# Editing a nanobody against Immunity protein 53

The target was Immunity protein 53 from Mycobacteriales, possibly a single domain of it. The site lay mainly along β-strands and the neighbouring loops, a surface that mixed aromatic and aliphatic side chains with many acidic ones.

Target sequence: MSDDTEVLSTDARLRGHVFYVDGDWFFDVDWVRPDGTRDTDINSYEYGLIDPGPDPRLSGMRIVERIISEFDEKYRDLPYGSPRP

Starting nanobody (VHH) sequence: QVQLQESGGGLVQPGGSLRLSCAASGRTFKKRLDSWFRQAPGKEREFVAVAYSGNDRTFYADSVQGRFTVSRDDAKNTVYLQMNSLKPEDTAVYYCAILVEESPGSYSRYWGQGTQVTVSS

All structures and outcomes here were computed rather than measured, so real binding may differ. Residues are numbered sequentially along each chain, not by an antibody scheme. Edited residues always belong to the binder, and each step was built on and compared with the baseline, the best design up to that point.

## Step 1: Tyr52→Leu and Leu99→Trp

Tyr52 in CDR2 rested against target Tyr47 and Gly48, while Leu99 in CDR3 sat on the target's hydrophobic patch of Phe19, Val21 and Phe26. With both replaced, predicted affinity fell. The complex could not be modelled confidently; tryptophan may have been too bulky for the patch, though either edit could have been responsible.

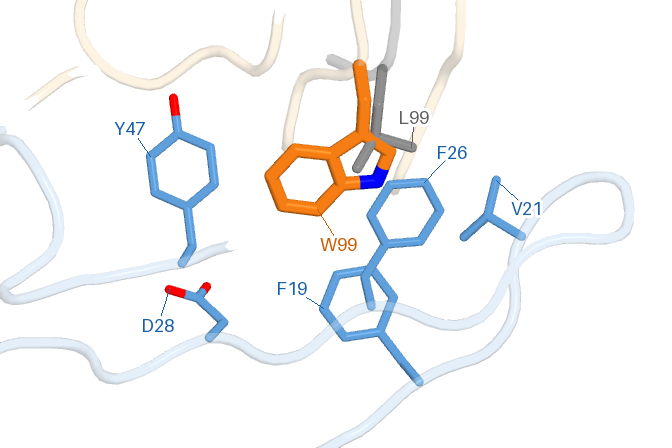
Leu99→Trp near target Phe19, Val21 and Phe26, with the old side chain gray, the new one orange and target residues blue. The close-ups each come from a single predicted structure, whose polar contacts are dashed; a bond that most other predictions lack is treated as absent in the text.

## Step 2: Arg57→Trp and Arg109→Phe

Arg57 in CDR2 formed a salt bridge with target Glu46 and hydrogen-bonded to the backbone of Arg84 and Pro85. Arg109 in CDR3 paired with target Asp24 and lay against Asp22 and Phe26. Predicted affinity was far lower, and no reliable pose emerged. Rigid, uncharged rings probably suited these acidic surroundings poorly.

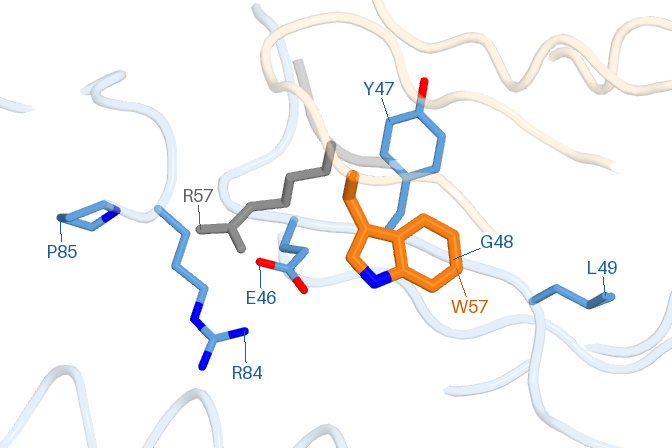
Arg57→Trp beside target Glu46, Arg84 and Pro85.

## Step 3: Leu33→Glu and Leu99→Tyr

Leu33 in CDR1 contacted target Tyr47 and Gly48, and Leu99 covered the hydrophobic patch. The edits were predicted to impair binding, leaving the binder's placement uncertain. Burying a carboxylate or a hydroxyl without a partner is costly, which may have mattered here.

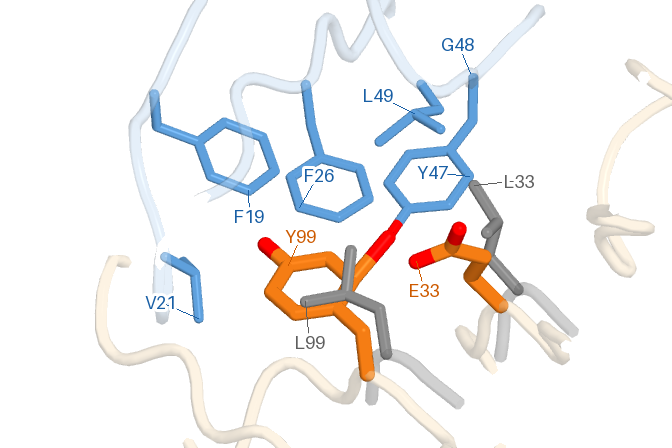
Leu33→Glu and Leu99→Tyr with target Phe19, Phe26 and Tyr47.

## Step 4: Gly54→Thr and Tyr107→Leu

Gly54 in CDR2 grazed target Asn43. Tyr107 in CDR3 lay on target Phe19 and Val21 and hydrogen-bonded to Asp28. Predicted affinity was lower, with no dependable structure to inspect. Leucine lacks tyrosine's hydroxyl, and threonine may have restricted the CDR2 backbone.

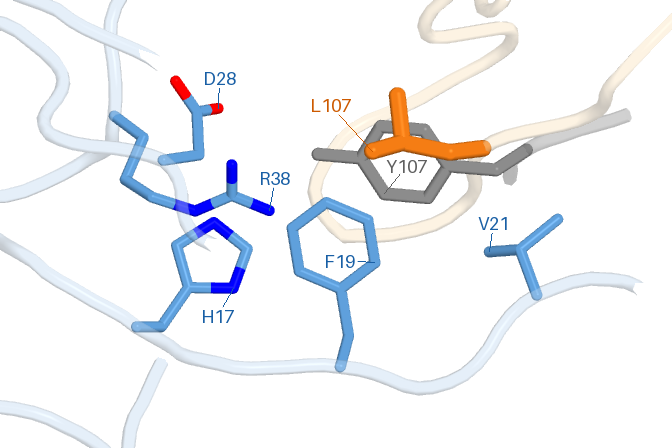
Tyr107→Leu near target Phe19, Val21 and Asp28.

## Step 5: Arg32→Glu and Leu99→Phe

Arg32 in CDR1 hydrogen-bonded through its backbone to target Tyr47, and Leu99 touched target Phe19, Val21 and Phe26. This pair was expected to reduce affinity. The new contacts were unresolved, but added negative charge near an acidic surface and crowding at the patch were both plausible causes.

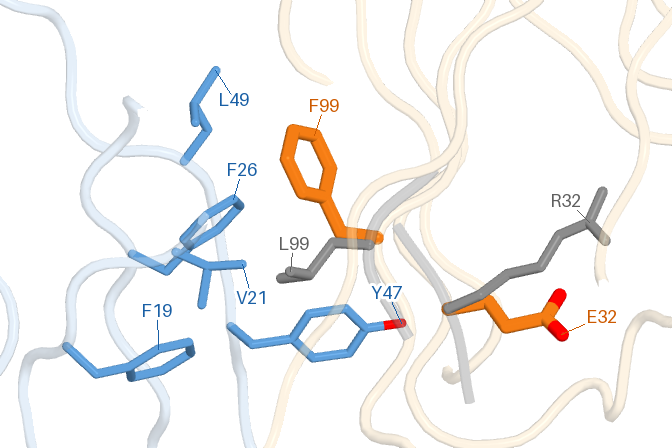
Leu99→Phe and Arg32→Glu with target Phe19, Phe26 and Tyr47.

## Step 6: Leu99→Phe and Arg109→Tyr

These CDR3 residues shared target Phe26, and Arg109 also bonded to target Asp24 and the backbone of Asp22. Predicted affinity fell, and the pose was indeterminate. Two new rings may have fitted less well around Phe26 than the more adaptable chains they replaced.

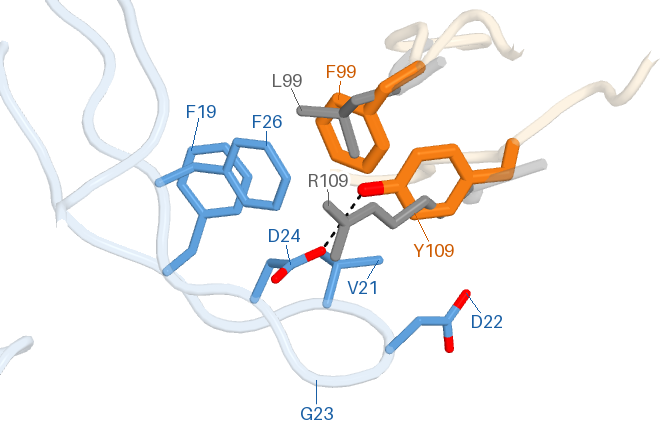
Arg109→Tyr and Leu99→Phe around target Asp22, Asp24 and Phe26.

## Step 7: Lys31→Gln and Leu33→Tyr

Lys31 in CDR1 made salt bridges with target Asp28 and Asp30 and a hydrogen bond to Ser44. Like Leu33, it also leaned on target Tyr47. The combination was predicted to impair binding and gave no trustworthy complex. Losing the charge opposite the aspartates was a likely cost, although tyrosine's bulk could have contributed.

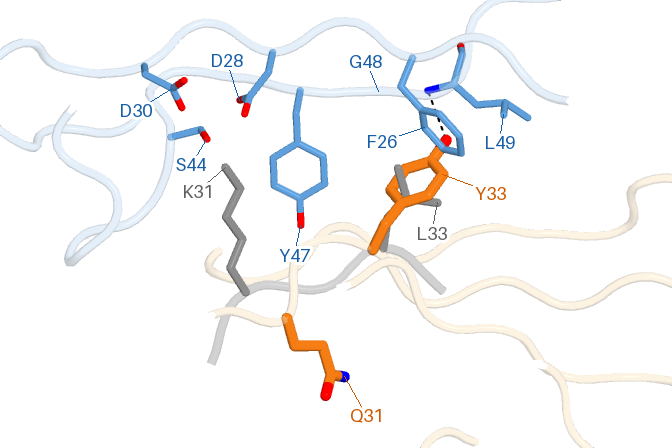
Leu33→Tyr and Lys31→Gln with target Asp28, Asp30 and Tyr47.

## Step 8: Leu33→Met and Arg109→Met

Leu33 lay against target Tyr47 and Gly48, and Arg109 held its salt bridge to target Asp24. Predicted affinity was essentially unchanged, and the baseline stayed.

Met33 contacted target Phe26 and Gly48, while Met109 kept the packing against Asp22 and Phe26 without arginine's polar bonds. Binder Tyr107 gained packing on target Asp28. The salt bridge thus seemed dispensable here, perhaps because flexible chains preserved the fit.

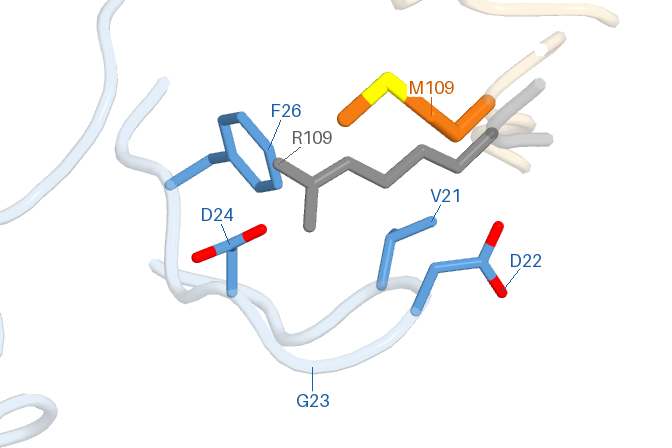
Arg109→Met beside target Asp22, Asp24 and Phe26.

## Step 9: Glu101→Asp and Tyr107→Thr

Glu101 in CDR3 paired with target Arg38 and touched Thr40, but sat near the like charge of Asp28. Tyr107 spanned target Phe19, Val21 and Asp28. Shortening both was expected to reduce affinity. No pose was convincing, and the smaller side chains may have fallen short of their partners.

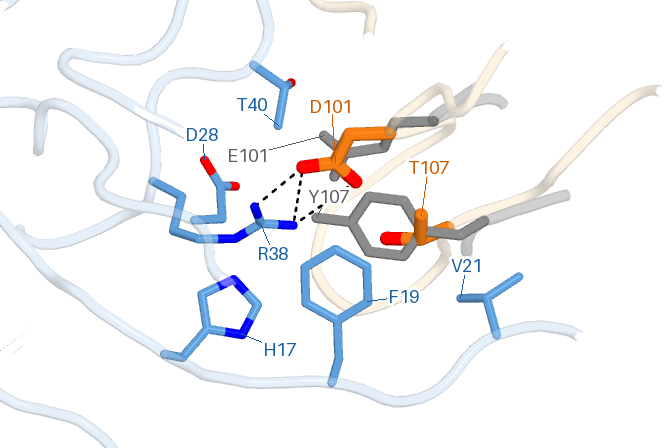
Glu101→Asp and Tyr107→Thr with target Phe19, Asp28 and Arg38.

## Step 10: Tyr52→Val and Ser53→Trp

In CDR2, Tyr52 covered target Tyr47 and Gly48, and Ser53 hydrogen-bonded to Tyr47 through backbone and side chain. Predicted affinity rose, making this the new baseline.

Val52 still touched target Tyr47, whereas Trp53 only brushed Asn43. Binder Asn55 gained a hydrogen bond to target Glu46. The new side chains' own contacts did not explain the gain, which may have come from a shift in the loop.

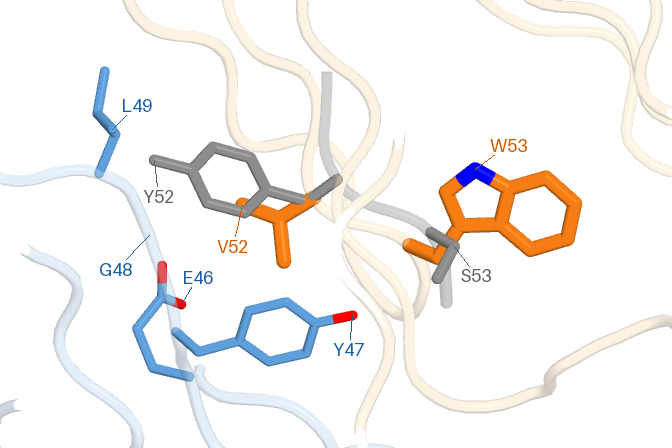
Tyr52→Val and Ser53→Trp along target Glu46, Tyr47 and Gly48.

## Step 11: Lys30→Leu, Val52→Tyr and Trp53→Gly

Lys30 in CDR1 made glancing contact with target Asp41 and Asn43, Val52 sat on Tyr47, and Trp53 hardly reached Asn43. Predicted affinity was higher, and all three edits were carried forward.

Leu30 settled against target Ile42 and Asn43, the restored Tyr52 now reached Phe27 as well as Gly48, and Gly53 skimmed Glu46 and Tyr47. Added hydrophobic contact probably helped, and glycine may have let the tyrosine sit differently.

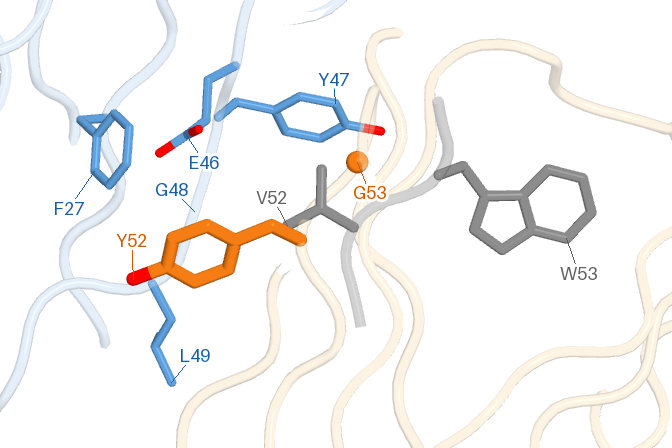
Val52→Tyr and Trp53→Gly near target Phe27, Tyr47 and Gly48.

## Step 12: Tyr52→Leu and Gly53→Ile

Tyr52 lay on target Phe27 and Gly48, with Gly53 close to Glu46 and Tyr47. These replacements were predicted to impair binding. Leu52 contacted only target Tyr47, Ile53 added little, and binder Leu30 lost target Ile42. Much of the packing gained in step 11 had gone, a likelier cause than bulk alone, since position 53 had earlier accommodated tryptophan.

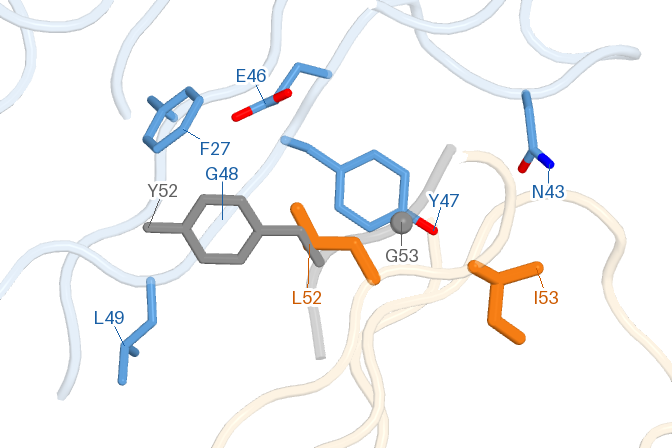
Tyr52→Leu and Gly53→Ile near target Phe27, Asn43 and Tyr47.

## Step 13: Lys31→Thr and Arg109→Tyr

Lys31 bridged target Asp28 and Asp30, and Arg109 paired with Asp24. Predicted affinity fell steeply, and the binder could not be placed reliably. Because step 8 had tolerated a neutral residue at 109, the lost lysine was the stronger suspect, though the tyrosine ring may also have fitted badly.

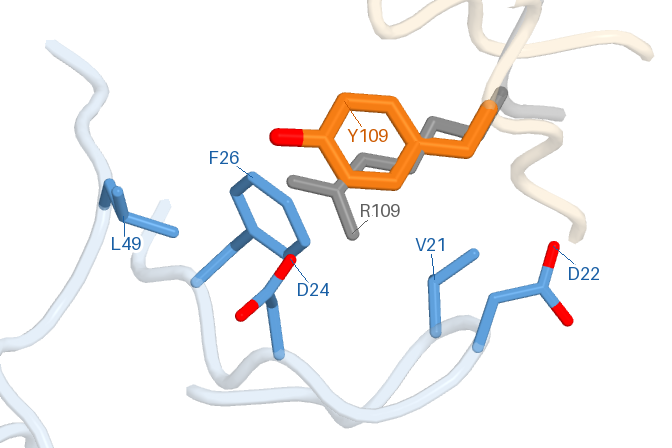
Arg109→Tyr beside target Asp22, Asp24 and Phe26.

## Step 14: Asn55→Ser and Arg57→Ser

Both CDR2 residues engaged target Glu46, Asn55 by a hydrogen bond and Arg57 by a salt bridge. Arg57 also lay against the like-charged target Arg84 and bonded to the backbone of Pro85. The serines were expected to enhance affinity and joined the baseline.

Ser55 hydrogen-bonded to target Glu46 through backbone and side chain and touched Arg84, while Ser57 made little contact. The backbones of binder Gly53 and Gly54 gained bonds to target Asn43 and Glu46 respectively, and binder Val50 met target Leu49. Closer seating of the loop and less charge repulsion apparently outweighed the losses, which included binder Leu30's contact with target Ile42.

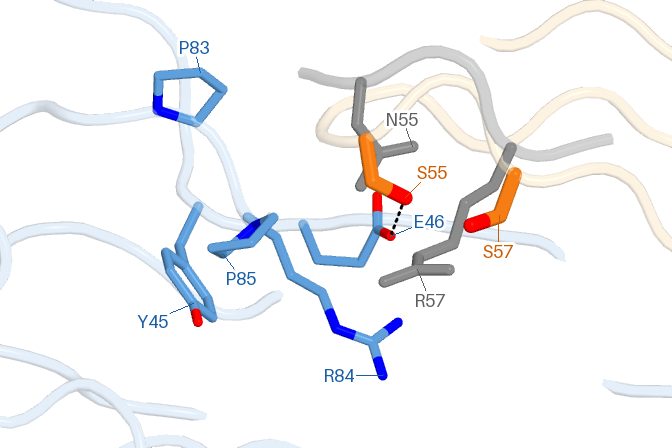
Asn55→Ser and Arg57→Ser with target Glu46, Arg84 and Pro85.

## Step 15: Phe29→Tyr and Ser106→Arg

Neither Phe29 in CDR1 nor Ser106 in CDR3 touched the target consistently. Predicted affinity held about level, and the edits were not kept. The replacements found no steady partners either, presumably because both positions lay outside the interface.

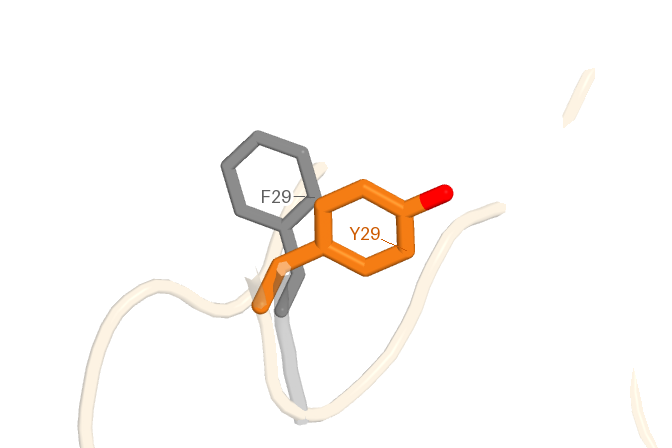
Phe29→Tyr, with no target residue near enough to be drawn.

## Step 16: Lys31→Arg, Leu30→Arg and Gly53→Ser

Lys31 engaged target Asp28, Asp30 and Ser44, Leu30 now just grazed Thr40, and Gly53's backbone bonded to Asn43 and Tyr47. Predicted affinity was much lower.

Arg30 took over target Asp30 and Ser44, close to the like-charged Arg38, but Arg31 had no stable contact. Ser53 lacked glycine's backbone bonds, and binder Tyr52 lost target Phe27 and Glu46. Positive charge alone seemed insufficient once the fit of both loops had changed.

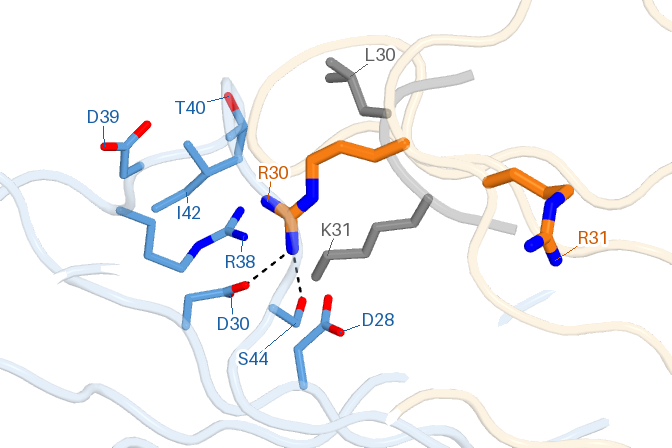
Leu30→Arg and Lys31→Arg with target Asp28, Asp30, Arg38 and Ser44.

## Step 17: Leu33→Gly, Leu99→Phe and Tyr107→Val

Leu33 by now contacted target Phe26 and Tyr47 through Leu49. Leu99 occupied the hydrophobic patch, and Tyr107 touched target Phe19 and bonded to Asp28. Together the edits were predicted to impair binding severely, with no secure pose. They probably stripped away central packing that a larger residue at 99 could not replace.

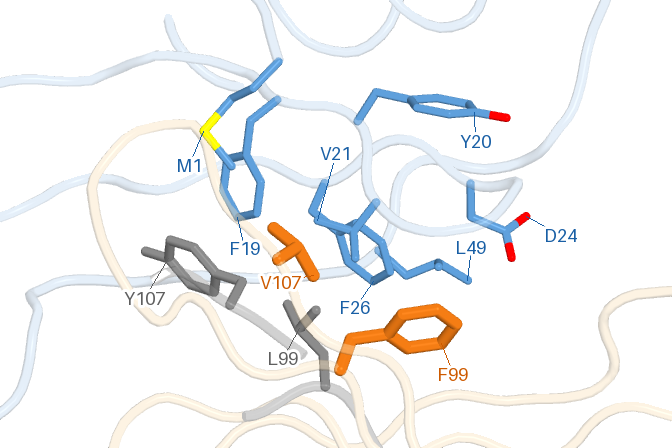
Tyr107→Val and Leu99→Phe, laid onto the baseline's pose, near target Phe19, Val21 and Phe26.

## Step 18: Tyr52→Arg, Gly54→Leu and Ser55→Gln

Tyr52 rested on target Phe27, Glu46 and Gly48, while Gly54 and Ser55 hydrogen-bonded to Glu46. Predicted affinity fell sharply. The geometry was too uncertain to read, but larger side chains at 54 and 55 may have prevented the loop's close approach.

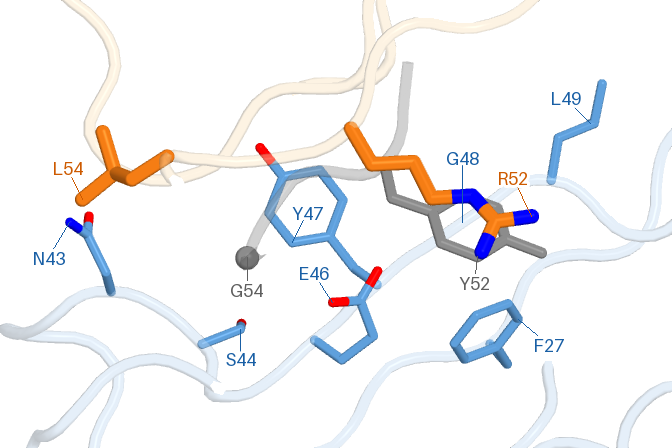
Tyr52→Arg and Gly54→Leu near target Phe27, Glu46 and Gly48.

## Step 19: Lys31→Ile, Tyr52→Val and Arg109→Leu

Lys31 paired with target Asp28 and Asp30, Tyr52 reached Phe27, and Arg109 lay across Val21, Asp22, Asp24 and Phe26. This set was expected to reduce affinity greatly, and no clear binding mode remained. Valine at 52 and a neutral chain at 109 had each been tolerated in other settings, again suggesting a role for the lysine without isolating it.

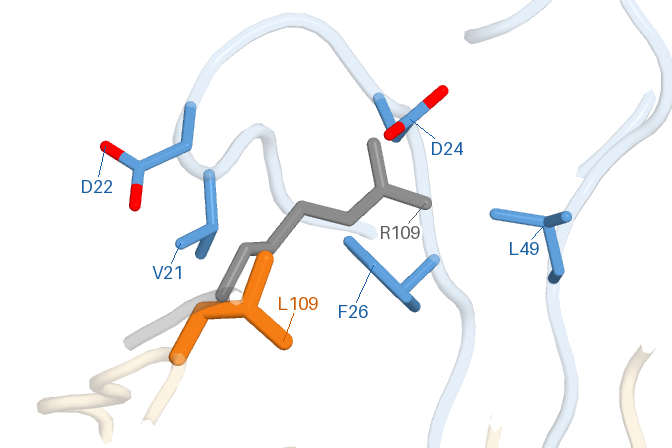
Arg109→Leu beside target Val21, Asp22, Asp24 and Phe26.

## The final design

The best design came from step 14 and differed from the start by Lys30→Leu, Ser53→Gly, Asn55→Ser and Arg57→Ser. Its predicted affinity was far higher than the starting design's, and its interface was modelled with moderate confidence.

Final sequence: QVQLQESGGGLVQPGGSLRLSCAASGRTFLKRLDSWFRQAPGKEREFVAVAYGGSDSTFYADSVQGRFTVSRDDAKNTVYLQMNSLKPEDTAVYYCAILVEESPGSYSRYWGQGTQVTVSS

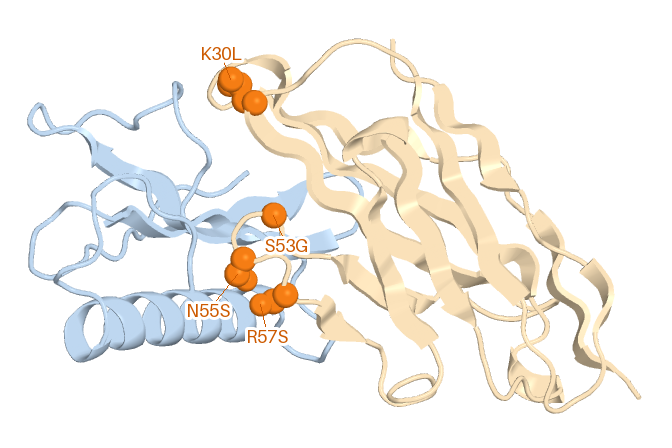
The final complex, with the target pale blue, the binder pale orange and side chains that differ from the start as orange spheres.

## What this target wants from a binder

Every step combined edits, so preferences at single positions remain inferences. In CDR1, the predictions favored lysine at 31, facing target Asp28 and Asp30, and a nonaromatic hydrophobic residue at 33, either leucine or methionine.

In CDR3, they favored Leu99 on target Phe19, Val21 and Phe26, Tyr107 reaching target Asp28, and Glu101 opposite target Arg38. Position 109 suited a long, flexible chain, arginine or methionine.

CDR2 was edited in every predicted gain. The favored arrangement put Tyr52 against target Phe27, with glycine or serine at 53, 54, 55 and 57, letting the loop's backbone bond to target Asn43, Glu46 and Tyr47.

The predictions argued against aromatic rings at 99 or 109, replacing Lys31, shortening Tyr107 and enlarging Gly54. Although the site was acidic, they favored a close fit and well-placed charge over simply adding arginines.